# Fitting an antibody Fv to a DUF2007 domain-containing protein

The target, a DUF2007 domain-containing protein or one domain of it: MKGSCLILFRSDTCTLERAEQELRAYNLQVHQNGNSLMVERSGSSKFQIVLVREPHVIKEAQEIAEGTEHEQSISLCDARFEVTIDDLEMALDEINTLMEVQGALQDASSGYAFLPWNGQIIKPWVG

The starting Fv: VH: QVQLVQSGAEVKKPGSSVKVSCKASGGTFSRYVISWVRQAPGQGLEYLGYIYPKRGYTRYNQKFKGRVTITADKSTSTAYMELSSLRSEDTAVYYCARGGDDTDYGPFFAYWGQGTMVTVSS VL: DVVMTQSPLSLPVTLGQPASISCRSSQSLLFRRGYTLFYWFQQRPGQSPRRLIYKASERDSGVPDRFSGSGSGTDFTLKISRVEAEDVGVYYCMQDFYSPYTFGQGTKLEIK

Here is the predicted structure of the unmutated complex.
Amino acid sequence: MKGSCLILFRSDTCTLERAEQELRAYNLQVHQNGNSLMVERSGSSKFQIVLVREPHVIKEAQEIAEGTEHEQSISLCDARFEVTIDDLEMALDEINTLMEVQGALQDASSGYAFLPWNGQIIKPWVG
Amino acid sequence: QVQLVQSGAEVKKPGSSVKVSCKASGGTFSRYVISWVRQAPGQGLEYLGYIYPKRGYTRYNQKFKGRVTITADKSTSTAYMELSSLRSEDTAVYYCARGGDDTDYGPFFAYWGQGTMVTVSS
Amino acid sequence: DVVMTQSPLSLPVTLGQPASISCRSSQSLLFRRGYTLFYWFQQRPGQSPRRLIYKASERDSGVPDRFSGSGSGTDFTLKISRVEAEDVGVYYCMQDFYSPYTFGQGTKLEIK
């Protein structure tokens, strides 16, 4: 079963190339194909990452953040990484790879992670 | 204030099913994970699974392979846990618990229901 | 499954004295500096469990500061600096890093 998660950020903070650099720093295998990255590690699910700056992104960010302590900050996020997870249950059972993919994308963008399977928002790491 | 009120105690025969309810108040129901945990008499806690009502995602402890079903009704702010093919070892207090407003991984089990005793006896 | 092993299982303590409860996980729970997916719960007699500590060391709201959590990786400790009568109960550690989420077997704290 496929899954997804989002990394929400301001459009002027990073590029897909910056995301690729951070992912490779975690020793993940990264394959660029046009406007997407495919990420893998032996024994884990594959991840496909696209950078989206479409007008609906900021509206969905506002919906995600409504009523949370991060509402103000997330409501300004007009870009996101959309992460497609080829096998969600495999990724959650071997969570280190998933957390490294999310962490790399957050390090690249200073963004918030949103986990649709449990509704959690993971704030940017600040030290 | 966040409050979780569970359905009353049940006595069941082996091979039957039980469905425990958990009505939540004090917040937007659909935004929070509802988890289920049980505790056999005189023993520790055992995780069963969760539902995220907003998206309908469920995850289960594999130990209960096909016997547990967790559902939610957003219109009544109520989660349900159904355990089928009951055995005597399923005798336990069943708790629901709601996630909190914490950011970061693992904000689960912030608020707990009062528990529902399920007794399975022949 | 990740096995969470608590020690001791029974802990008689004199009022006003410190108490210490250990929990070891069968696998490391450490991710990204400062993130440890680890909890302590208190269950007073006849009550539902109550979350005391999350992320190994963060106290929940309303938890007295005599409770503290520490540790990372595989070894974790809950300390009570001065035990009070209301601290009687069973204490459980828990991890939600690996599926399925698992609890320790519990430590019963008693006043002797």

The site spans a helical face around target L88–D107, a hairpin at F114–I122 that turns through W117 and N118, and a loop at E66–H70. Numbering is sequential along each chain, with no antibody scheme applied. Every structure and every verdict on binding here comes from computation rather than measurement. Each mutant is made from, and compared with, the incumbent, the best design so far.

## The heavy-chain loops around the hairpin

Heavy-chain R55 rests against target P116, while heavy-chain R59 forms salt bridges with E89 and D93 and touches L92. What does R55H+R59W do?

This mutant is expected to be a far weaker binder, and it cannot be placed reliably on the target. Losing a positive charge beside acidic residues is a plausible cause, though neither change is tested alone.

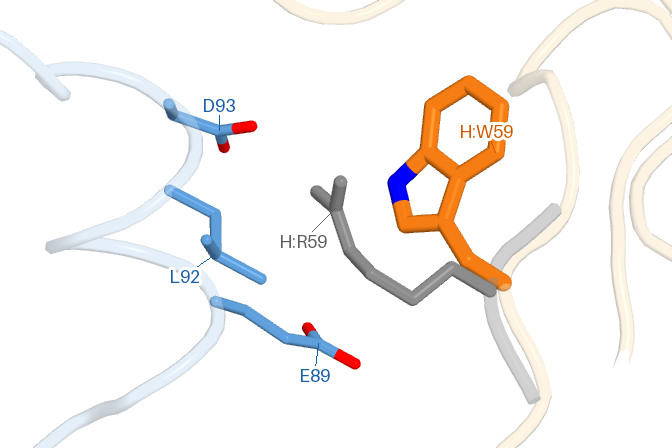
Heavy-chain R59W beside target E89, L92 and D93, with the old side chain gray, the new one orange and the target blue. Here and below, any dashes link polar atoms that lie close in one sampled model; a bond that most other predictions lack is treated as absent in the text.

Heavy-chain Y57 lies against target L88, P116 and W117. What happens when Y57F removes its hydroxyl?

A stronger binder is expected, and it becomes the incumbent. F57 keeps L88 and W117, while light-chain S99 gains a hydrogen bond to target D93 and light-chain Y98 loses one to N96. A plain ring seems sufficient for this hydrophobic patch, but the gain may come from shifts elsewhere.

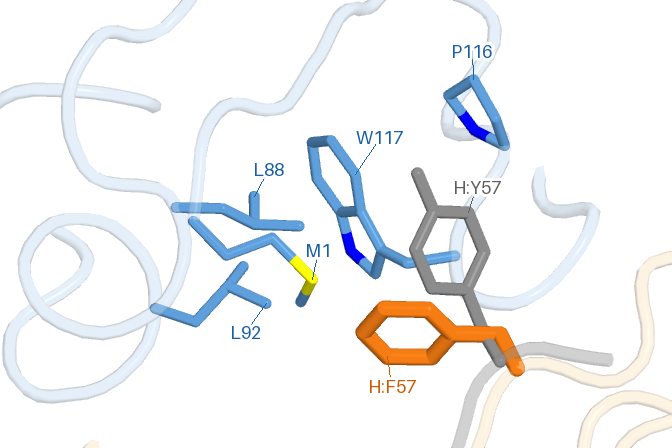
Heavy-chain Y57F with target L88, L92, P116 and W117.

Heavy-chain T103 touches target H70. How does the longer, charged side chain of T103R fare?

The mutant is expected to be a weaker binder. R103 hydrogen-bonds to the backbone of target G119 and pairs main chains with I121, but heavy-chain Y105 loses Q102 and L115. Accommodating arginine may pull the surrounding loop out of position.

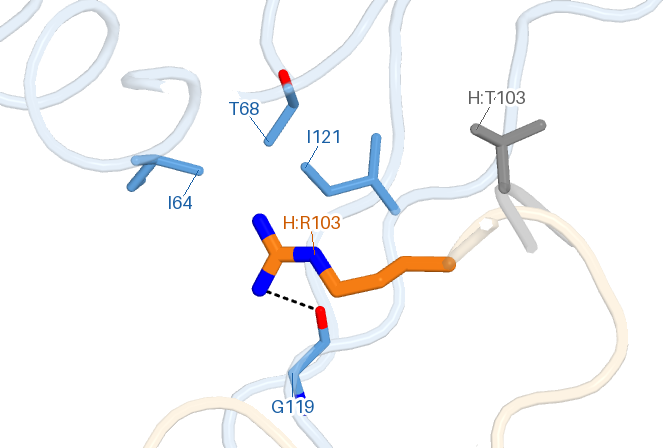
Heavy-chain T103R near target T68, G119 and I121, with the old binder laid onto the new pose.

Heavy-chain R55 still contacts target P116. What comes of R55Y?

This change is expected to make a stronger binder and is carried forward. Y55 lies against both target F114 and P116, and heavy-chain T103 gains a hydrogen bond to the I121 backbone. An aromatic ring probably matches these nonpolar rings better than arginine does.

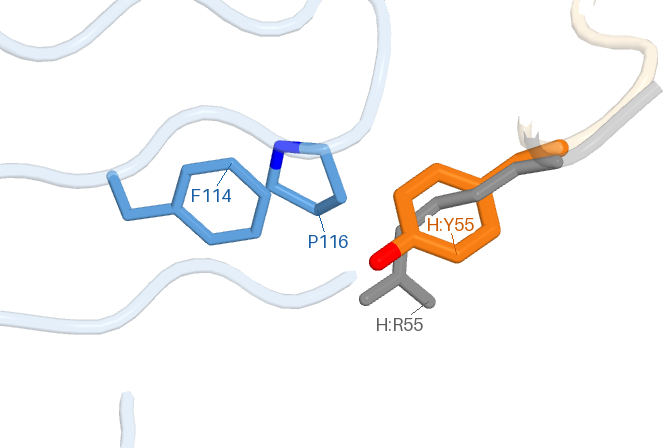
Heavy-chain R55Y with target F114 and P116.

## The helical face and the acidic loop

Heavy-chain Y50 bonds to the target's W117 backbone and touches N118, heavy-chain F57 meets M1, L88, L92 and W117, and light-chain F97 covers I95 and M99. What follows from heavy-chain Y50R+F57N with light-chain F97L?

The prediction is a far weaker binder with no dependable pose. Stripping these rings probably costs hydrophobic contact, although the blame cannot be divided among them.

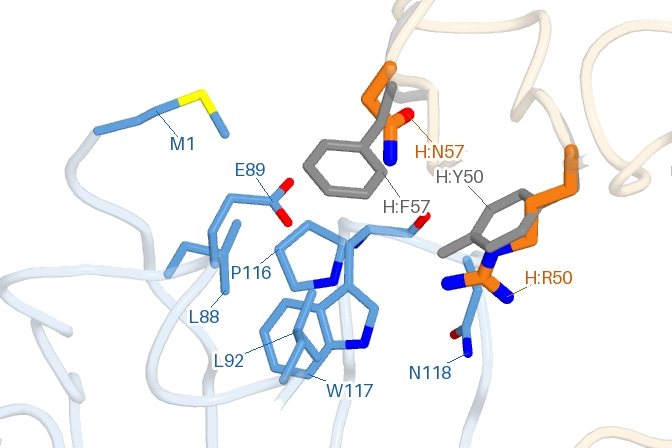
Heavy-chain Y50R+F57N near target L88, L92, W117 and N118, with the mutant laid onto the earlier pose.

Heavy-chain Y32 has no lasting target contact, and light-chain F97 sits on I95 and M99. How does heavy-chain Y32H with light-chain F97Y compare?

The pair is expected to give a stronger binder, and both changes are kept. Y97 retains its contacts and adds a hydrogen bond to target N96. H32 still makes no steady contact, but its neighbour, heavy-chain R31, now bonds to the backbone of target E63 and I64. Either the added hydroxyl or a repositioned heavy-chain loop could be responsible.

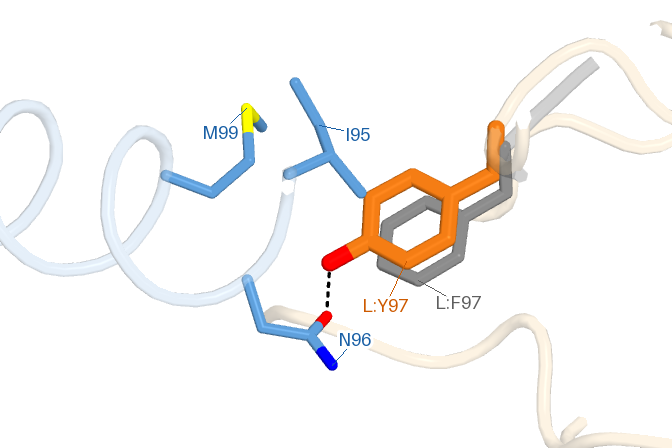
Light-chain F97Y with target I95, N96 and M99.

Heavy-chain D104 bonds to target H70 and forms a salt bridge with K123, yet sits near the like charge of E69. What is the balance for D104Y?

A much weaker binder is expected. Y104 only grazes target Q120 and I121, and heavy-chain T103 loses its hydrogen bonds to E69. Aspartate's polar contacts apparently outweigh any repulsion.

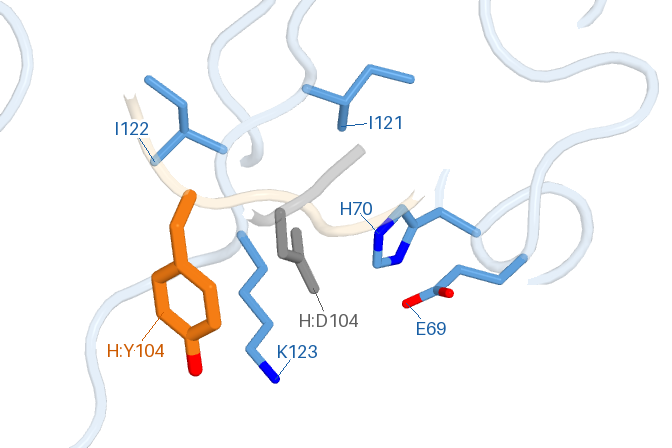
Heavy-chain D104Y with target E69, H70, I121 and K123.

Heavy-chain R31 reaches the backbone of target E63 and I64. What does R31N do?

This mutant is expected to be a weaker binder. N31 holds no lasting contact, although heavy-chain T103 gains a bond to target H70. Asparagine can donate hydrogen bonds too, but is probably too short to span the gap.

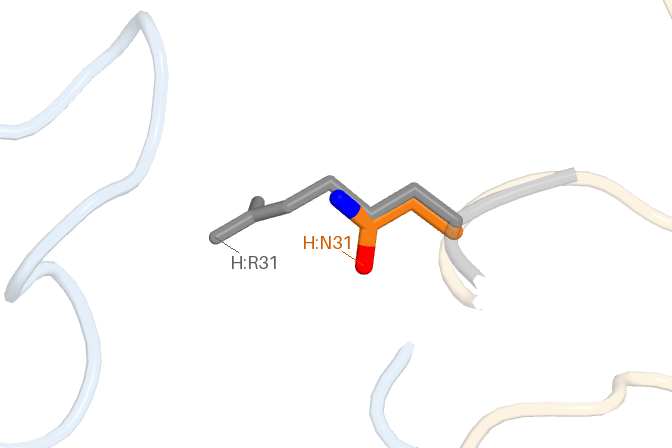
Heavy-chain R31N, with the old binder laid onto the new pose and no target residue near enough to draw.

Heavy-chain F57 leans on target L88 and W117. What if F57Y restores the hydroxyl?

The mutant is expected to be about as strong a binder as the incumbent, so F57 stays. Y57 touches target L88, L92 and W117 and bonds to E89. That bond may merely replace bonds to water, and phenylalanine's earlier advantage seems to depend on its surroundings.

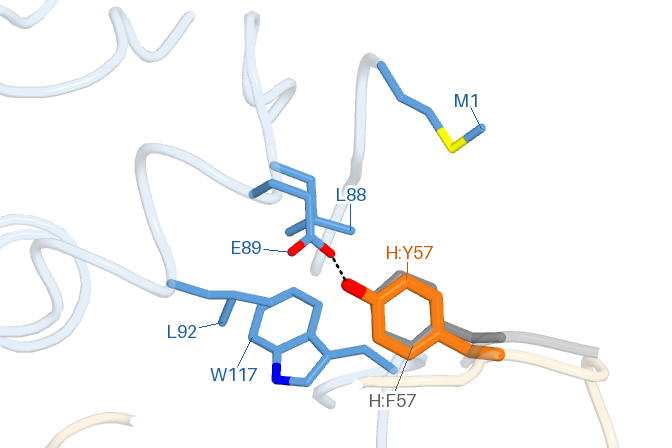
Heavy-chain F57Y with target L88, E89, L92 and W117.

## Both chains along the hairpin and helices

Heavy-chain T103 touches target T68 and bonds to E69 and I121, heavy-chain P107 rests on N118 and Q120, and light-chain R33 has no steady partner. How does heavy-chain T103Y+P107N with light-chain R33N fare?

Expected to be a stronger binder, this mutant becomes the incumbent. Y103 keeps target T68 and uses its backbone to bond to E69 and I121, while N107 only brushes Q120. Light-chain N33 bonds to target Q106 and W125 and nestles against I122. That makes the small amide an appealing explanation, but no change is isolated.

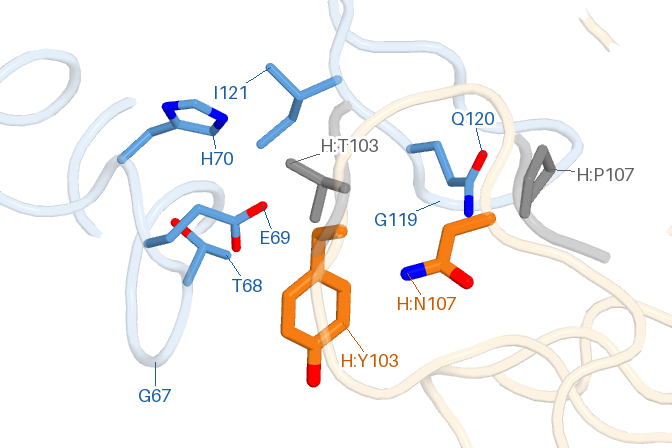
Heavy-chain T103Y+P107N with target T68, E69, Q120 and I121.

Heavy-chain Y103 now links target T68, E69 and I121. Light-chain Y97 and Y98 both touch I95 and bond to N96, with Y97 also covering M99. What results from heavy-chain Y103N with light-chain Y97R+Y98F?

The result is expected to be a far weaker binder. N103 keeps the I121 bond but turns toward target G119 and Q120. R97 still bonds to N96, which F98 scarcely reaches. Lost cover over I95 and M99 and a looser hold on the acidic loop may both contribute.

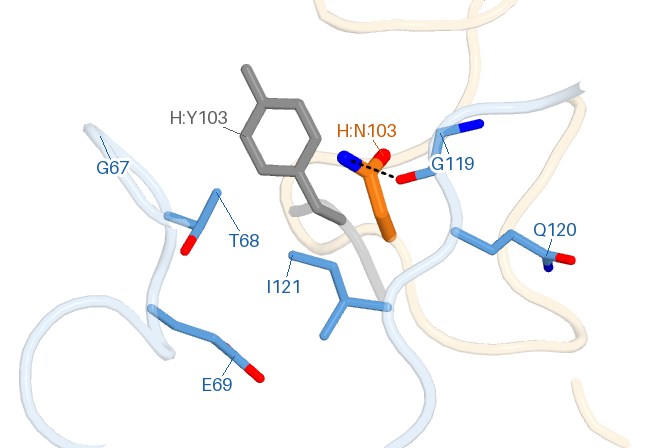
Heavy-chain Y103N with target T68, E69, G119, Q120 and I121.

Heavy-chain Y50 bonds to the target's W117 backbone, heavy-chain Y52 lies across W117–G119, and light-chain Y35 touches I122 and bonds to the K123 backbone. What about heavy-chain Y50M+Y52N with light-chain Y35I?

A far weaker binder is expected, and no trustworthy pose emerges. The tyrosines probably brace the hairpin together, with a reach their replacements cannot match.

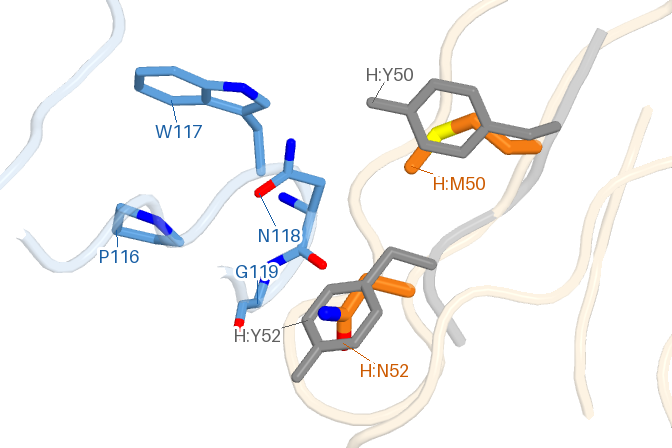
Heavy-chain Y50M+Y52N with target P116, W117, N118 and G119.

In the heavy chain, F29 makes no steady contact, V33 touches target N118, and F57 meets L88, L92 and W117. Where does F29S+V33A+F57Y land?

It is expected to be a much weaker binder. A33 hardly reaches N118, Y57 bonds to E89, and heavy-chain D104 loses its bonds to target E69 and H70. Since F57Y alone is neutral in an earlier incumbent, suspicion falls on the smaller A33 or on lost internal support from F29.

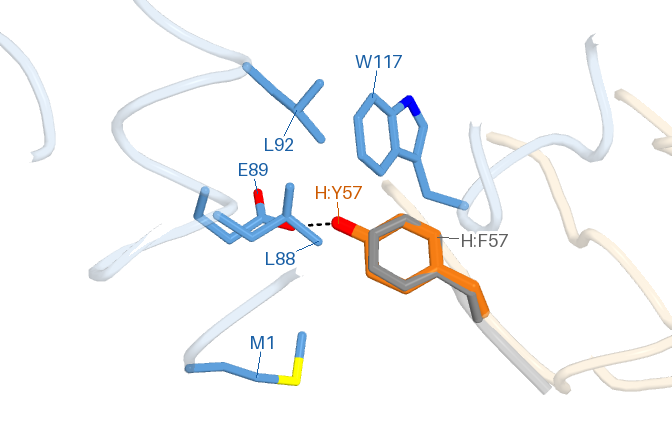
Heavy-chain F57Y among target M1, L88, E89, L92 and W117.

Heavy-chain V33 contacts target N118, heavy-chain R59 pairs with E89 and D93, and light-chain N33 bonds to Q106 and W125. What does heavy-chain V33T+R59I with light-chain N33F bring?

Together the changes are expected to make a far weaker binder. T33 keeps N118, but I59 merely skims M1, L88 and L92, and F33 lies against G103 and W125 without hydrogen bonds. Nonpolar contact seems a poor substitute for the lost polar pairings.

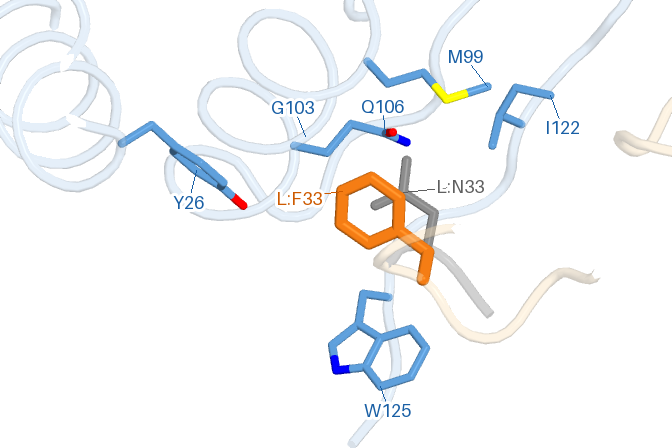
Light-chain N33F with target G103, Q106, I122 and W125.

Heavy-chain G106 bonds through its backbone to target Q120, and heavy-chain F108 touches N118 and Q120. Light-chain R32 forms a salt bridge with D107, bonds to Y26 and contacts G103 and W125. How does heavy-chain G106R+F108Y with light-chain R32Y compare?

The prediction is a much weaker binder. R106 keeps the backbone bond and Y108 bonds to N118, but Y32 retains only G103, and heavy-chain D104 loses bonds to target H70 and Q120. Losing the light-chain arginine may be costly, as may crowding a former glycine position.

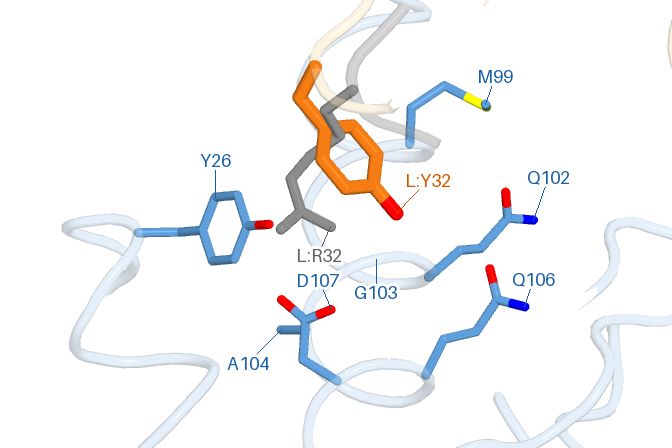
Light-chain R32Y with target Y26, G103, Q106 and D107.

Heavy-chain Y52 covers target W117–G119, while light-chain S99 lightly brushes L92 and D93. What happens with heavy-chain Y52R and light-chain S99D?

This mutant is expected to be a far weaker binder, and its placement is too uncertain to show contacts. Removing the ring from the turn and putting an acid near target D93 are both plausible causes.

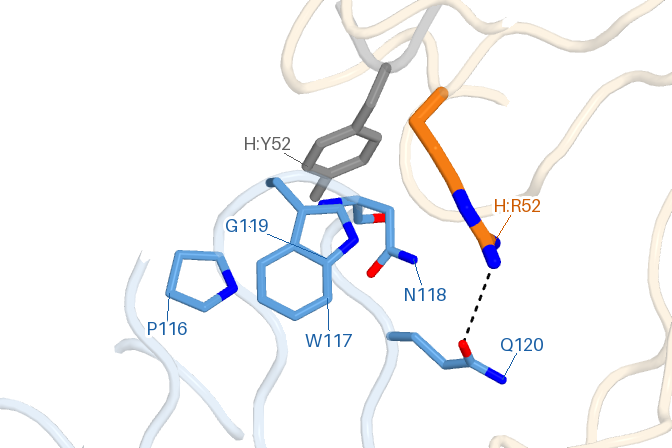
Heavy-chain Y52R with target W117, N118, G119 and Q120.

Light-chain Y97 lies on target I95 and M99 and bonds to N96. What does Y97F do alone?

An equally strong binder, or nearly so, is expected, and Y97 stays. F97 keeps I95 and M99 without the N96 bond. The ring therefore seems to matter more than the hydroxyl, hinting that heavy-chain Y32H contributes to the earlier joint gain.

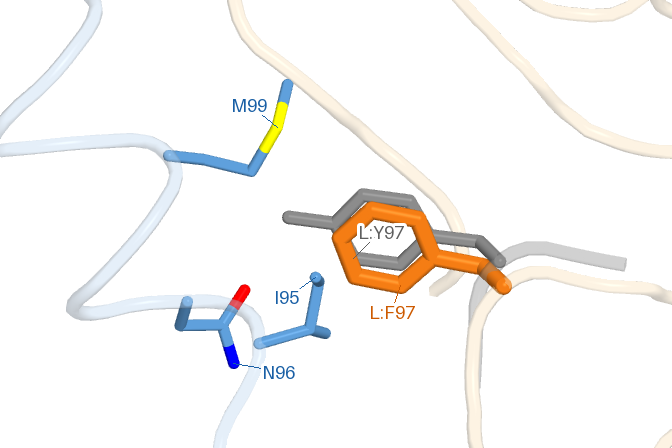
Light-chain Y97F with target I95, N96 and M99.

## The whole interface

The best design carries heavy-chain Y32H+R55Y+Y57F+T103Y+P107N and light-chain R33N+F97Y. It is expected to be a far stronger binder than the starting Fv, and its interface is modelled with confidence.

Its sequence: VH: QVQLVQSGAEVKKPGSSVKVSCKASGGTFSRHVISWVRQAPGQGLEYLGYIYPKYGFTRYNQKFKGRVTITADKSTSTAYMELSSLRSEDTAVYYCARGGDDYDYGNFFAYWGQGTMVTVSS VL: DVVMTQSPLSLPVTLGQPASISCRSSQSLLFRNGYTLFYWFQQRPGQSPRRLIYKASERDSGVPDRFSGSGSGTDFTLKISRVEAEDVGVYYCMQDYYSPYTFGQGTKLEIK

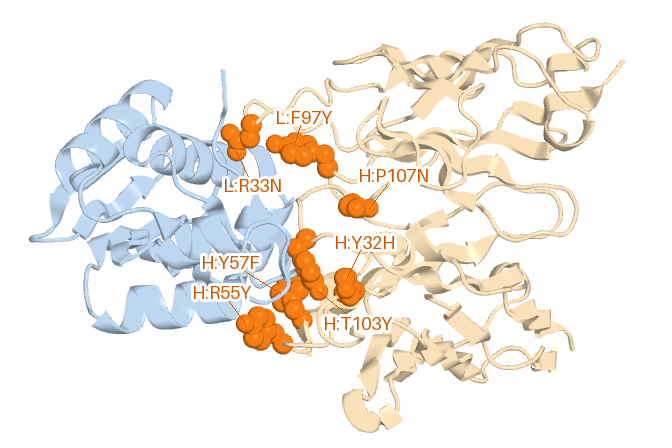
The final complex, with the target pale blue, the binder pale orange and side chains that differ from the start as orange spheres.

The predictions favor aromatic rings over the target's hairpin and nonpolar patches: heavy-chain Y50 and Y52 at the W117 turn, Y55 on F114 and P116, F57 by L88, and light-chain Y97 over I95 and M99. Phenylalanine and tyrosine can both serve at the last two positions.

Around those rings they favor matched polar groups: heavy-chain R59 at target E89 and D93, a long donor at heavy-chain 31, heavy-chain D104 by H70, light-chain R32 at D107, and light-chain N33 by Q106 and W125. The heavy-chain backbone at 103–106 adds bonds to target Q120 and I121. Single changes support heavy-chain R31, Y55 and D104, while most other preferences are inferred from combined changes.

The predictions disfavor stripping the rings, trading salt bridges for hydrophobic bulk, and placing arginine at heavy-chain 103 or tyrosine at 104. An extra hydrogen bond is not by itself a reason to expect a stronger binder.